# Designing a minibinder for an RNI-like protein

The target is an RNI-like protein from Conidiobolus coronatus.

Target sequence: MLKNLACGMPNLQEVKIDQIEYLDASKLVAFLKANPQIRKLKTVGLEYFNEEVFKTILSSKCIVDWNIINYSDEEIEASNLPSNYSIKYLEINYDVPAPLTLKIINSCKNLKTLNLKKYMNKEHLHWSKIERRVNILK

Starting binder: DVFEAAARLAAADAPTAKDGERFVHRVRVDGREFRIELLFRPLSPSPDARPAPYAVTIKQLDRRRQ

The two are predicted to dock like this:
Amino acid sequence: MLKNLACGMPNLQEVKIDQIEYLDASKLVAFLKANPQIRKLKTVGLEYFNEEVFKTILSSKCIVDWNIINYSDEEIEASNLPSNYSIKYLEINYDVPAPLTLKIINSCKNLKTLNLKKYMNKEHLHWSKIERRVNILK
Amino acid sequence: DVFEAAARLAAADAPTAKDGERFVHRVRVDGREFRIELLFRPLSPSPDARPAPYAVTIKQLDRRRQ
């Protein structure tokens, strides 16, 4: 048995992280790196996420489905996001900032379905900059 | 850190978790107590697929308490 699996849970396929106060982004990064087999991720509340968290999620080779929920109006910035080829289904909900939404969408190079039905910042989204190979649910 | 503690508890609870079983843990960080709910759900459609892949929800309860 490994001395430290770093919270590795090899049969864990889906994770929902729901509104954890004072979440340490570096520990979330370590958790995601220890569980590269996760295929479905739901993240509720982005107020403690930083650029490294977004880069880590988008660097995954196994995440197929990412559901993002944010209720905070705080500015969240991320730049230099890597290309992702695993995410096929992306849902973006409520108050995710539009510049961040666009960057995440365009990082997902194999995206098949983009669900924006509950997204509240559609008016601020630069629709013309989105790849047209995506089925968009508005 | 609350999340790291929650992830370690999830790893400890997963081997014994039943479908839909809820574990509530108290975690103390920097003099504050946090209540963490872990909810496990099997993902296998086949009863013969063991060990079964699973989902976990890691949720903080009582977010606005002092």
């Amino acid at each position: 048995m490994l001395k430290n699996l770093a919270c590795g849970m090899p049969n864990l396929q889906e994770v929902k992280i729901d509104q954890i106060e004072y979440l340490d982004a570096s520990k979330l990064v370590a958790f995601l790196k220890a569980n590269p087999q996760i295929r479905k991720l739901k993240t509720v509340g982005l107020e403690y996420f930083n650029e490294e968290v977004f880069k880590t999620i988008l660097s995954s080779k196994c995440i197929v489905d990412w559901n993002i929920i944010n209720y905070s109006d705080e500015e969240i910035e991320a730049s230099n996001l890597p290309s992702n080829y695993s995410i096929k289904y992306l849902e973006i909900n409520y108050d995710v900032p539009a510049p961040l939404t666009l960057k995440i969408i365009n990082s997902c190079k194999n995206l098949k379905t983009l669900n924006l039905k509950k997204y509240m910042n559609k008016e601020h989204l630069h629709w013309s900059k989105i790849e047209r190979r995506v089925n968009i649910l508005k | 850190d609350v999340f790291e503690a929650a992830a370690r508890l999830a790893a400890a609870d997963a081997p014994t978790a039943k479908d839909g079983e809820r574990f509530v843990h108290r975690v103390r960080v920097d003099g504050r107590e946090f209540r963490i709910e872990l909810l496990f759900r099997p993902l296998s459609p086949s009863p013969d697929a063991r060990p079964a892949p699973y989902a976990v929800t890691i949720k903080q309860l009582d977010r606005r308490r002092q």

Every structure and every change in binding described here is a computed prediction, not a measurement.

## Design 1: V56R and I58G

Both binder residues lie in strand 3. V56 touches the target's L12 and V15 and makes backbone hydrogen bonds with E14 and K16, while I58 pairs likewise with K16 and D18. Is this design predicted to improve or regress from the starting baseline?

Result: A large regression, with no reliable binding pose. Arginine probably fits poorly against nonpolar neighbours, and flexible glycine may loosen the strand.

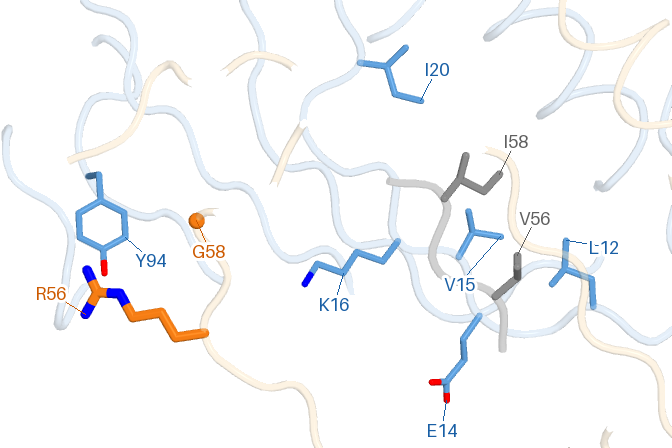
V56R and I58G overlaid on the baseline pose near target L12, V15 and K16, with old side chains gray, new ones orange and target residues blue. The close-ups each come from a single predicted structure, whose polar contacts are dashed; some don't hold up in repeat predictions, and the text doesn't count them.

## Design 2: E4S, A7R and Y54F

In the binder's helix, E4 forms a salt bridge with target K27, and A7 touches target F31. In strand 3, Y54 pairs with the backbone of target N11, Q13 and E14. Do these swaps enhance predicted binding?

Result: No, they diminish it. S4 gives up the salt bridge, although binder D1 takes it over. R7 and F54 meet target M9, but F54 drops the hydrogen bond to E14. Weaker strand pairing could contribute.

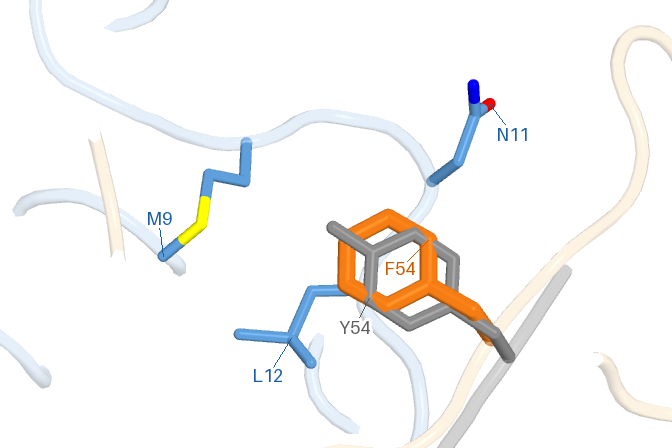
Y54F beside target M9, N11 and L12.

## Design 3: E4S, A10V, A11Y and A55I

Binder E4 bridges to target K27, A10 grazes M9, A11 rests against it, and A55 touches E14. Is the binder improved in the model?

Result: It appears not; binding worsens greatly. V10 and Y11 both contact target M9, Y11 reaches M1, and I55 stays on E14. But S4 hardly meets K27, and binder Q60 and R63 lose hydrogen bonds to the target's backbone. The added bulk may disturb how the binder sits.

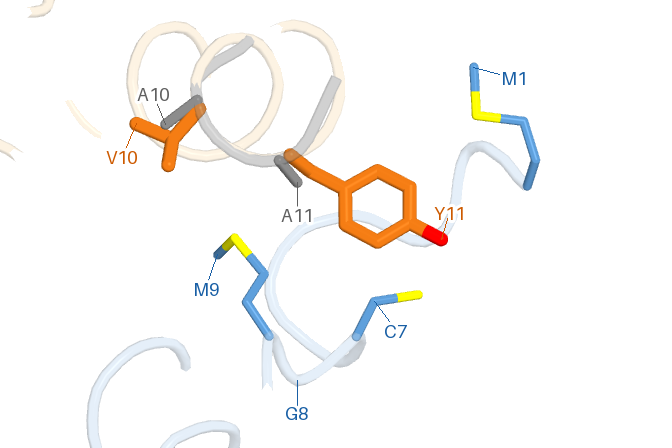
A11Y and A10V near target M1, C7 and M9.

## Design 4: S46D, A52V and V56L

Binder S46 sits in a loop without lasting target contact, A52 brushes target N11, and V56 leans on L12 and V15. For predicted binding, is this an improvement or a regression?

Result: Neither; it performs on par, and the baseline stays. Positions 46 and 52 remain peripheral. L56 loses target V15 but keeps L12 and the backbone pairing, suggesting that either aliphatic side chain fits.

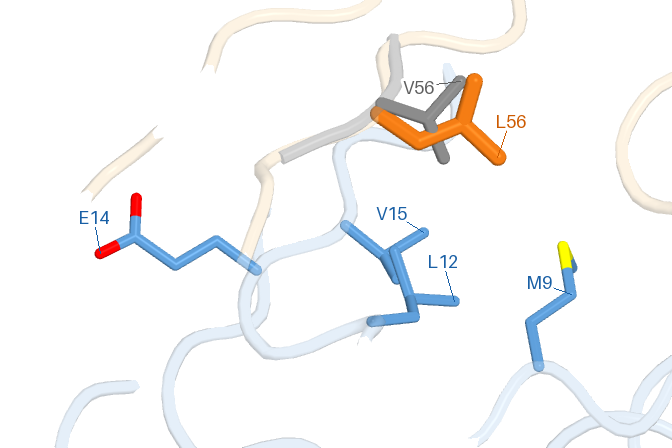
V56L among target M9, L12, E14 and V15.

## Design 5: F3Y and P53L

The binder's helical F3 nestles among target I17, L23, K27, L28 and F31. P53, in strand 3, touches target Q13. Is binding expected to be enhanced?

Result: No, it is sharply diminished. Y3 gains target I20 but loses F31, while L53 adds N11. A hydroxyl may be unwelcome in this largely hydrophobic patch, or the strand may miss proline's rigidity.

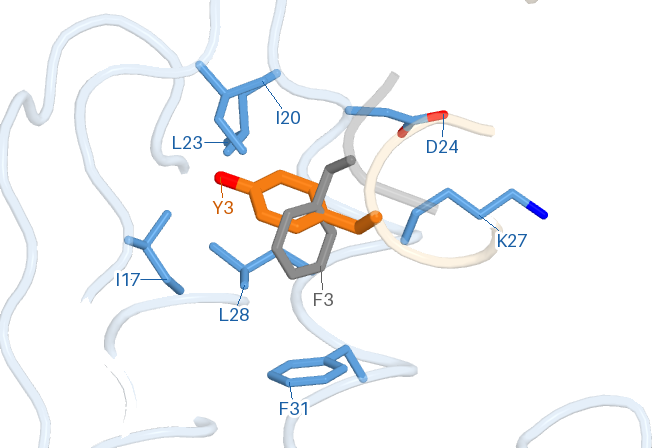
F3Y among target I17, I20, L23, K27, L28 and F31.

## Design 6: L43W, P53Y and I58D

Binder loop residue L43 lies against target Q13 and E14, P53 touches Q13, and I58 pairs with K16 and D18. Do these swaps make a better binder in the prediction?

Result: It appears not; binding is far worse, and no pose can be trusted. Aspartate at 58 would bring negative charge near target D18, and it forms strands poorly. The two bulky aromatics could also be responsible.

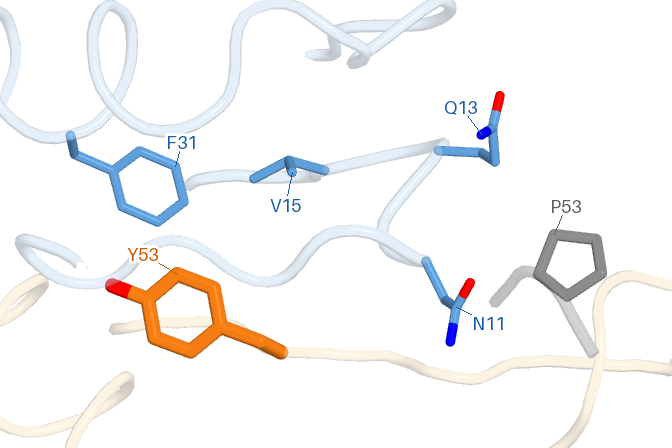
P53Y overlaid on the baseline pose near target N11, Q13, V15 and F31.

## Design 7: F3L, R41Q and A55D

Binder F3 fills the hydrophobic patch, R41 in strand 2 forms a salt bridge with target E14, and A55 touches that same glutamate. Does modelled binding improve or regress?

Result: It regresses. L3 retains only target L28 and F31, Q41 has no stable contact, and D55 sits close to E14. Thinner packing and an attraction exchanged for repulsion are both plausible causes.

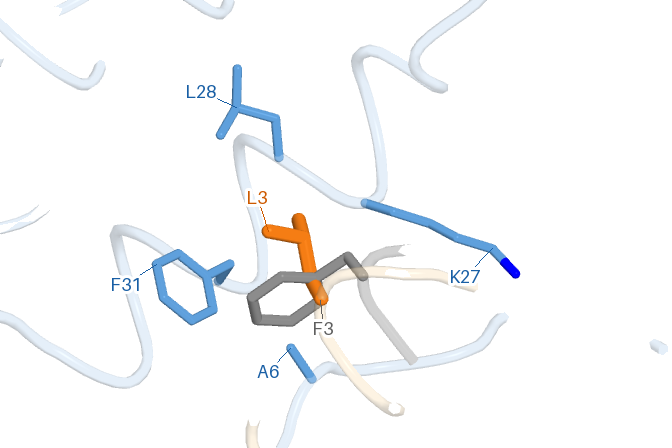
F3L near target K27, L28 and F31, with the old binder overlaid on the new pose.

## Design 8: Y54K and K59R

In binder strand 3, Y54 lies against target N11 and L12 and pairs with the backbone of N11, Q13 and E14. K59 touches target D18. Is predicted binding enhanced?

Result: Yes, enhanced, and this becomes the baseline. K54 pairs with target Q13 and E14 and rests on Q13, leaving N11 and L12. R59 stays against D18, and binder F34 gains I20. Extra positive charge may suit this acidic edge, though neither swap makes a salt bridge and their effects cannot be separated.

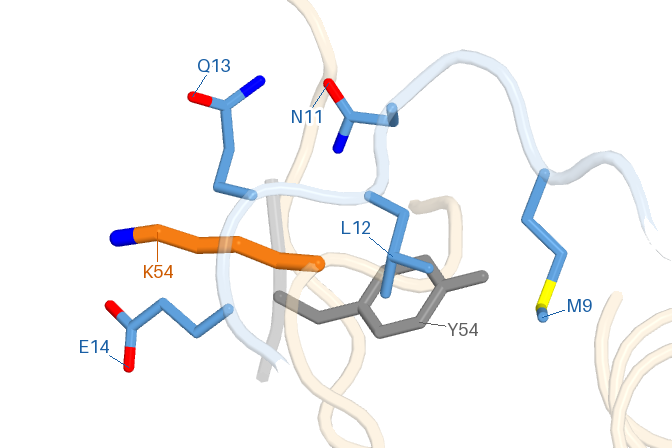
Y54K beside target N11, L12, Q13 and E14.

## Design 9: P42K, L43I, K54R and A55V

In this baseline, binder P42 grazes target N11 and L43 rests on it. K54 lies along target Q13, and A55 lightly touches L12 and E14. Is the binder predicted to improve?

Result: It appears not; binding falls steeply. K42 and I43 make no lasting contact, R54 keeps its backbone bonds but loses the Q13 packing, and V55 presses on E14. Charge alone may not suffice at 54, though any of these swaps could be at fault.

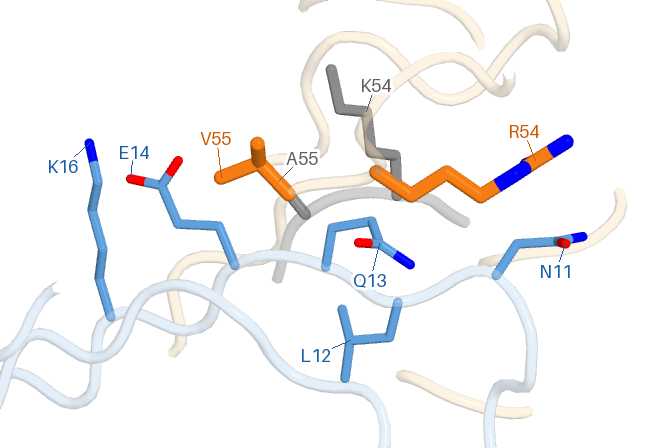
K54R and A55V near target L12, Q13 and E14.

## Design 10: L43F, P45T and R65H

All are binder loop positions. L43 touches target N11, P45 has no steady partner, and R65 skims E21. Is this a predicted improvement or regression?

Result: Neither; it matches the baseline, which is kept. F43 still meets target N11, T45 stays free, and H65 remains marginal, so these sites appear to tolerate the swaps.

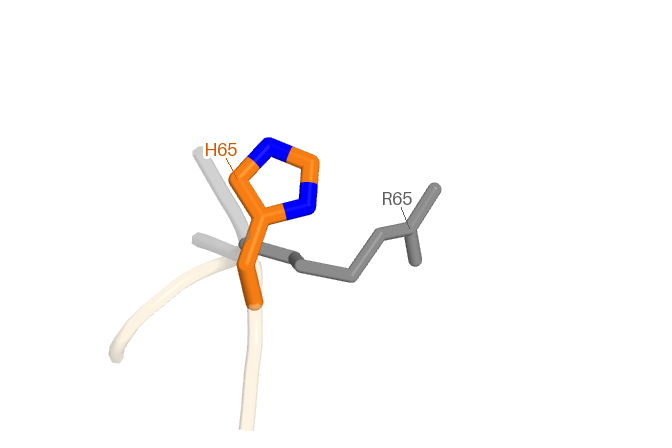
R65H, with no target residue close enough to draw.

## Design 11: D1S, V56L and R65H

The binder's terminal D1 touches target K27, V56 contacts M9 and L12, and R65 skims E21. Is computed binding enhanced?

Result: Yes, and all three swaps carry forward. S1 keeps target K27 and H65 changes little. L56 trades M9 for F31 while holding L12 and its backbone bonds. Leucine may fill this hydrophobic space better, but V56L and R65H each appeared in a neutral design, so D1S or the combination may matter.

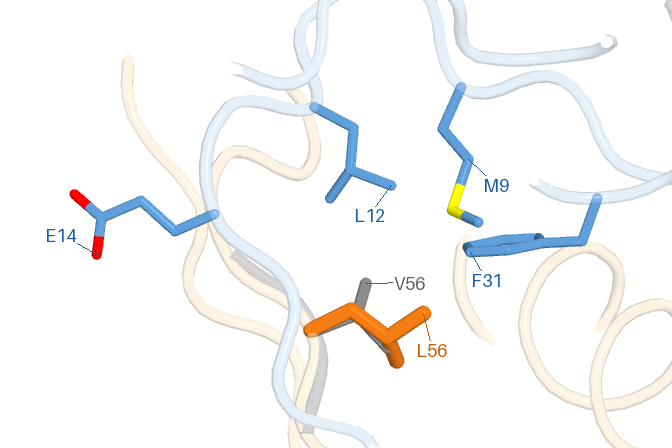
V56L among target M9, L12, E14 and F31.

## Design 12: S1D and K54Y

These swaps restore starting residues. Binder S1 touches target K27, and K54 rests on Q13 while pairing with Q13 and E14. Does the model show an improved binder?

Result: It appears not; binding worsens, even though D1 forms a salt bridge with target K27. Y54 returns to N11 and L12 and loses the E14 hydrogen bond, while binder F34 loses I20. Tyrosine may seat the strand less favorably.

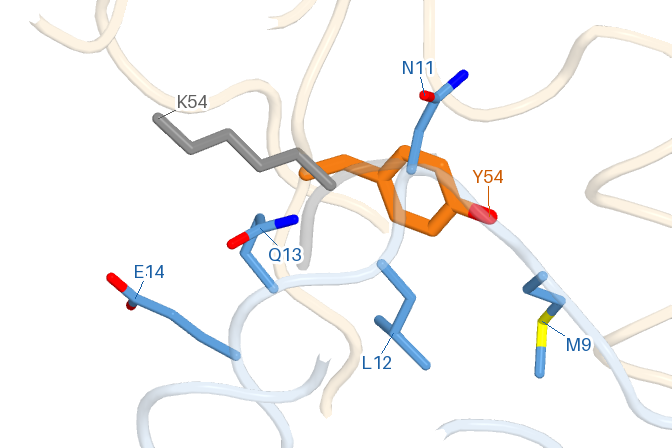
K54Y beside target M9, N11, L12, Q13 and E14.

## Design 13: D19P, D30E and K54Y

Binder loop residues D19 and D30 have no persistent target contact, while K54 lies along target Q13. Should we expect an improvement or a regression?

Result: A predicted regression. P19 and E30 remain uninvolved. Y54 again touches target N11 and L12, this time keeping the E14 bond, and binder F34 again loses I20. Together with the previous design, this suggests lysine is preferable, although the loop swaps could affect folding.

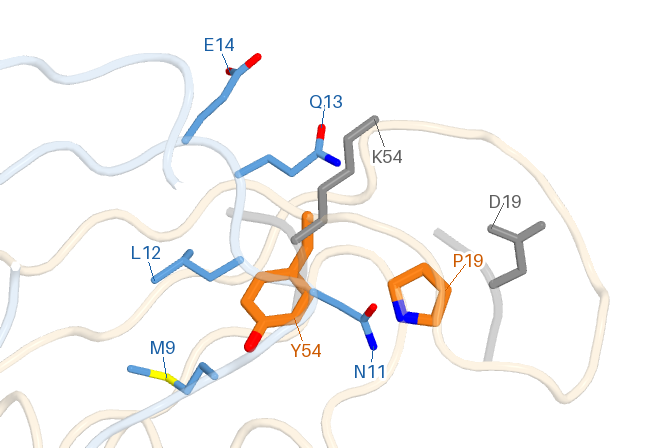
K54Y and D19P, with target N11, L12, Q13 and E14 drawn.

## Design 14: F34Y, P42N, L56Q and R59I

Binder F34, in strand 2, touches target I20, and P42 grazes N11. L56 sits against target L12 and F31, and R59 against D18. Is binding enhanced in the prediction?

Result: No, it is greatly diminished, and the pose shifts. Y34 and N42 lack stable contacts, and I59 leaves target D18. Q56 hydrogen-bonds to E14 but loses the hydrophobic contacts and backbone pairing. A polar residue at 56 probably anchors the strand poorly.

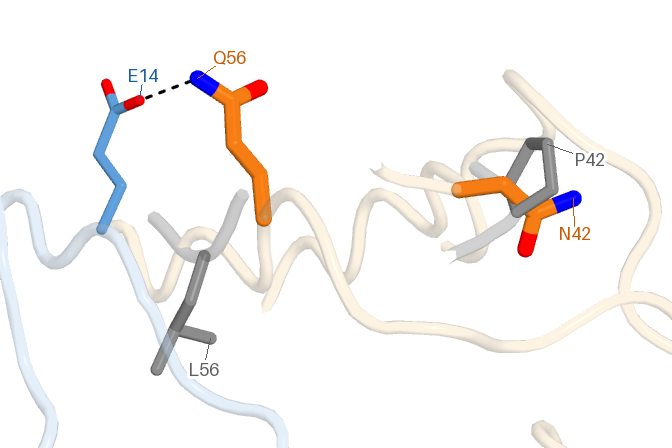
L56Q and P42N with target E14, the old binder overlaid on the new pose.

## Design 15: P42L, L43F, P45T and R63N

In the binder's loops, P42 grazes target N11, L43 rests on it, and P45 is free. R63 hydrogen-bonds to target Q19 and touches E21. Is this binder predicted to be better?

Result: It appears so, and it becomes the baseline. L42 and T45 make no steady contact, and F43 keeps target N11. N63 holds the Q19 backbone and E21, while binder Q60 gains I20. L43F and P45T were in a neutral design earlier, which hints at P42L or R63N, but the contacts do not clearly explain the gain.

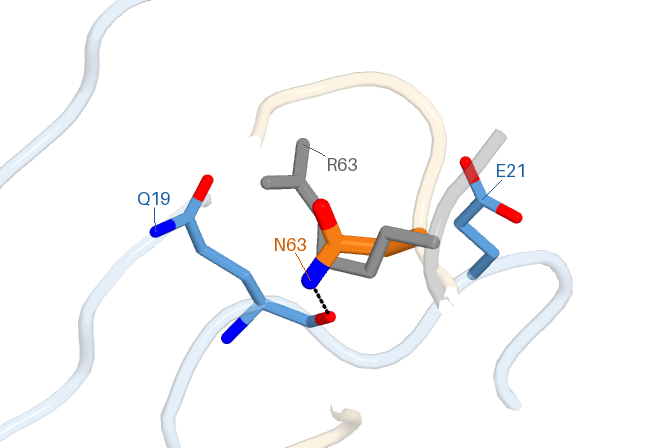
R63N beside target Q19 and E21.

## Design 16: A7R, F43H, A55H and L56H

Binder A7 now touches target C7, F43 meets N11, A55 brushes L12 and E14, and L56 contacts L12 and F31. Does predicted binding improve or regress?

Result: It regresses severely, leaving no dependable pose. Histidine at 56 is a likely contributor, since arginine and glutamine there also accompanied large losses, though always alongside other swaps.

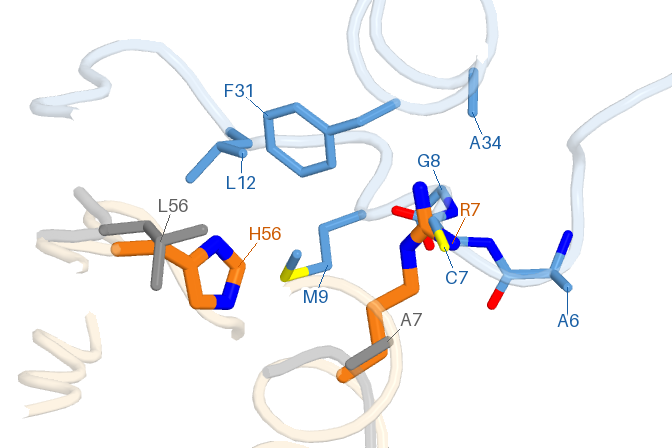
L56H and A7R overlaid on the baseline pose near target C7, M9, L12 and F31.

## Design 17: A7R and R64N

Binder A7 touches target C7. R64, in the tail, forms a salt bridge and a backbone hydrogen bond with target E21 and also bonds to Y48. Is modelled binding enhanced?

Result: No, it is essentially unaltered, so the baseline stands. R7 keeps target C7 and bonds to the backbone of A6, while N64 retains only the backbone bond to E21. Gain and loss may cancel, or both may be minor.

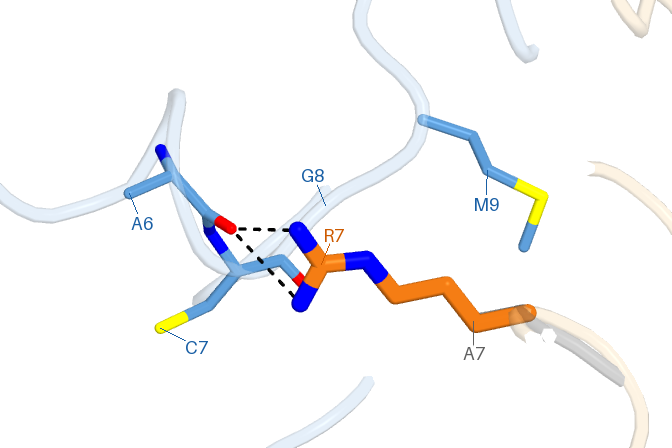
A7R near target A6, C7, G8 and M9.

## Design 18: R32W and A52Q

Binder R32, in strand 2, lies against target Y22, and A52 against N11. Do these swaps improve the binder's predicted binding?

Result: It appears not; little changes, and neither is kept. W32 and Q52 touch the same target residues, suggesting that these sites accept more bulk without rewarding it.

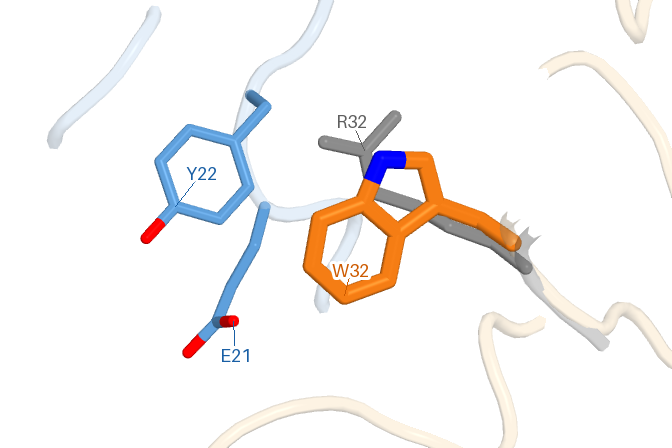
R32W beside target E21 and Y22.

## The final binder

Design 15 is the best overall, with a confidently modelled interface and far better predicted binding than the start. It carries D1S, P42L, L43F, P45T, Y54K, V56L, K59R, R63N and R65H.

Final sequence: SVFEAAARLAAADAPTAKDGERFVHRVRVDGREFRIELLFRLFSTSPDARPAPKALTIRQLDNRHQ

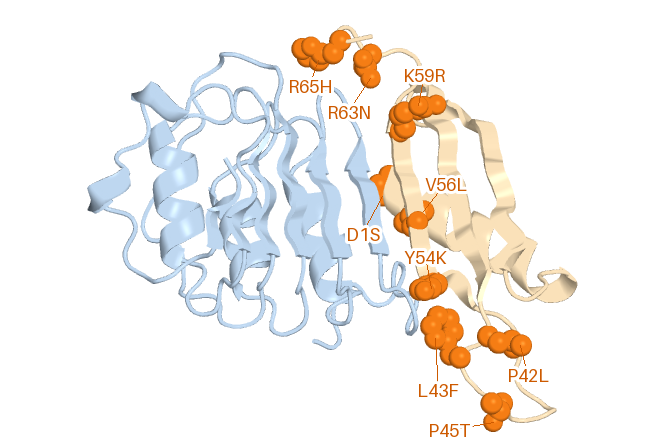
The final complex, with the target pale blue, the binder pale orange and side chains that differ from the start as orange spheres.

## What this target wants

The predictions favor a binder strand, positions 53 to 60, that pairs its backbone with the target from L12 to D18. Along it, they favor leucine or valine at 56 against target L12, with leucine also reaching F31, and lysine over tyrosine at 54. The best design keeps P53, a small A55, I58, a basic residue at 59 beside target D18, and Q60 against I20 and E21.

They also favor phenylalanine at binder position 3, against target L23, K27, L28 and F31. Binder F34 adds contact with target I20, and a polar tail meets Q19, E21, E47 and Y48. Binder positions 32, 45 and 52 seem more forgiving.

The swaps to avoid are polar or charged residues at 56, glycine or aspartate at 58, larger or acidic residues at 55, and the tested replacements for F3 and P53. Each came with other swaps, so these warnings are inferences. An added salt bridge or extra contact does not by itself improve predicted binding.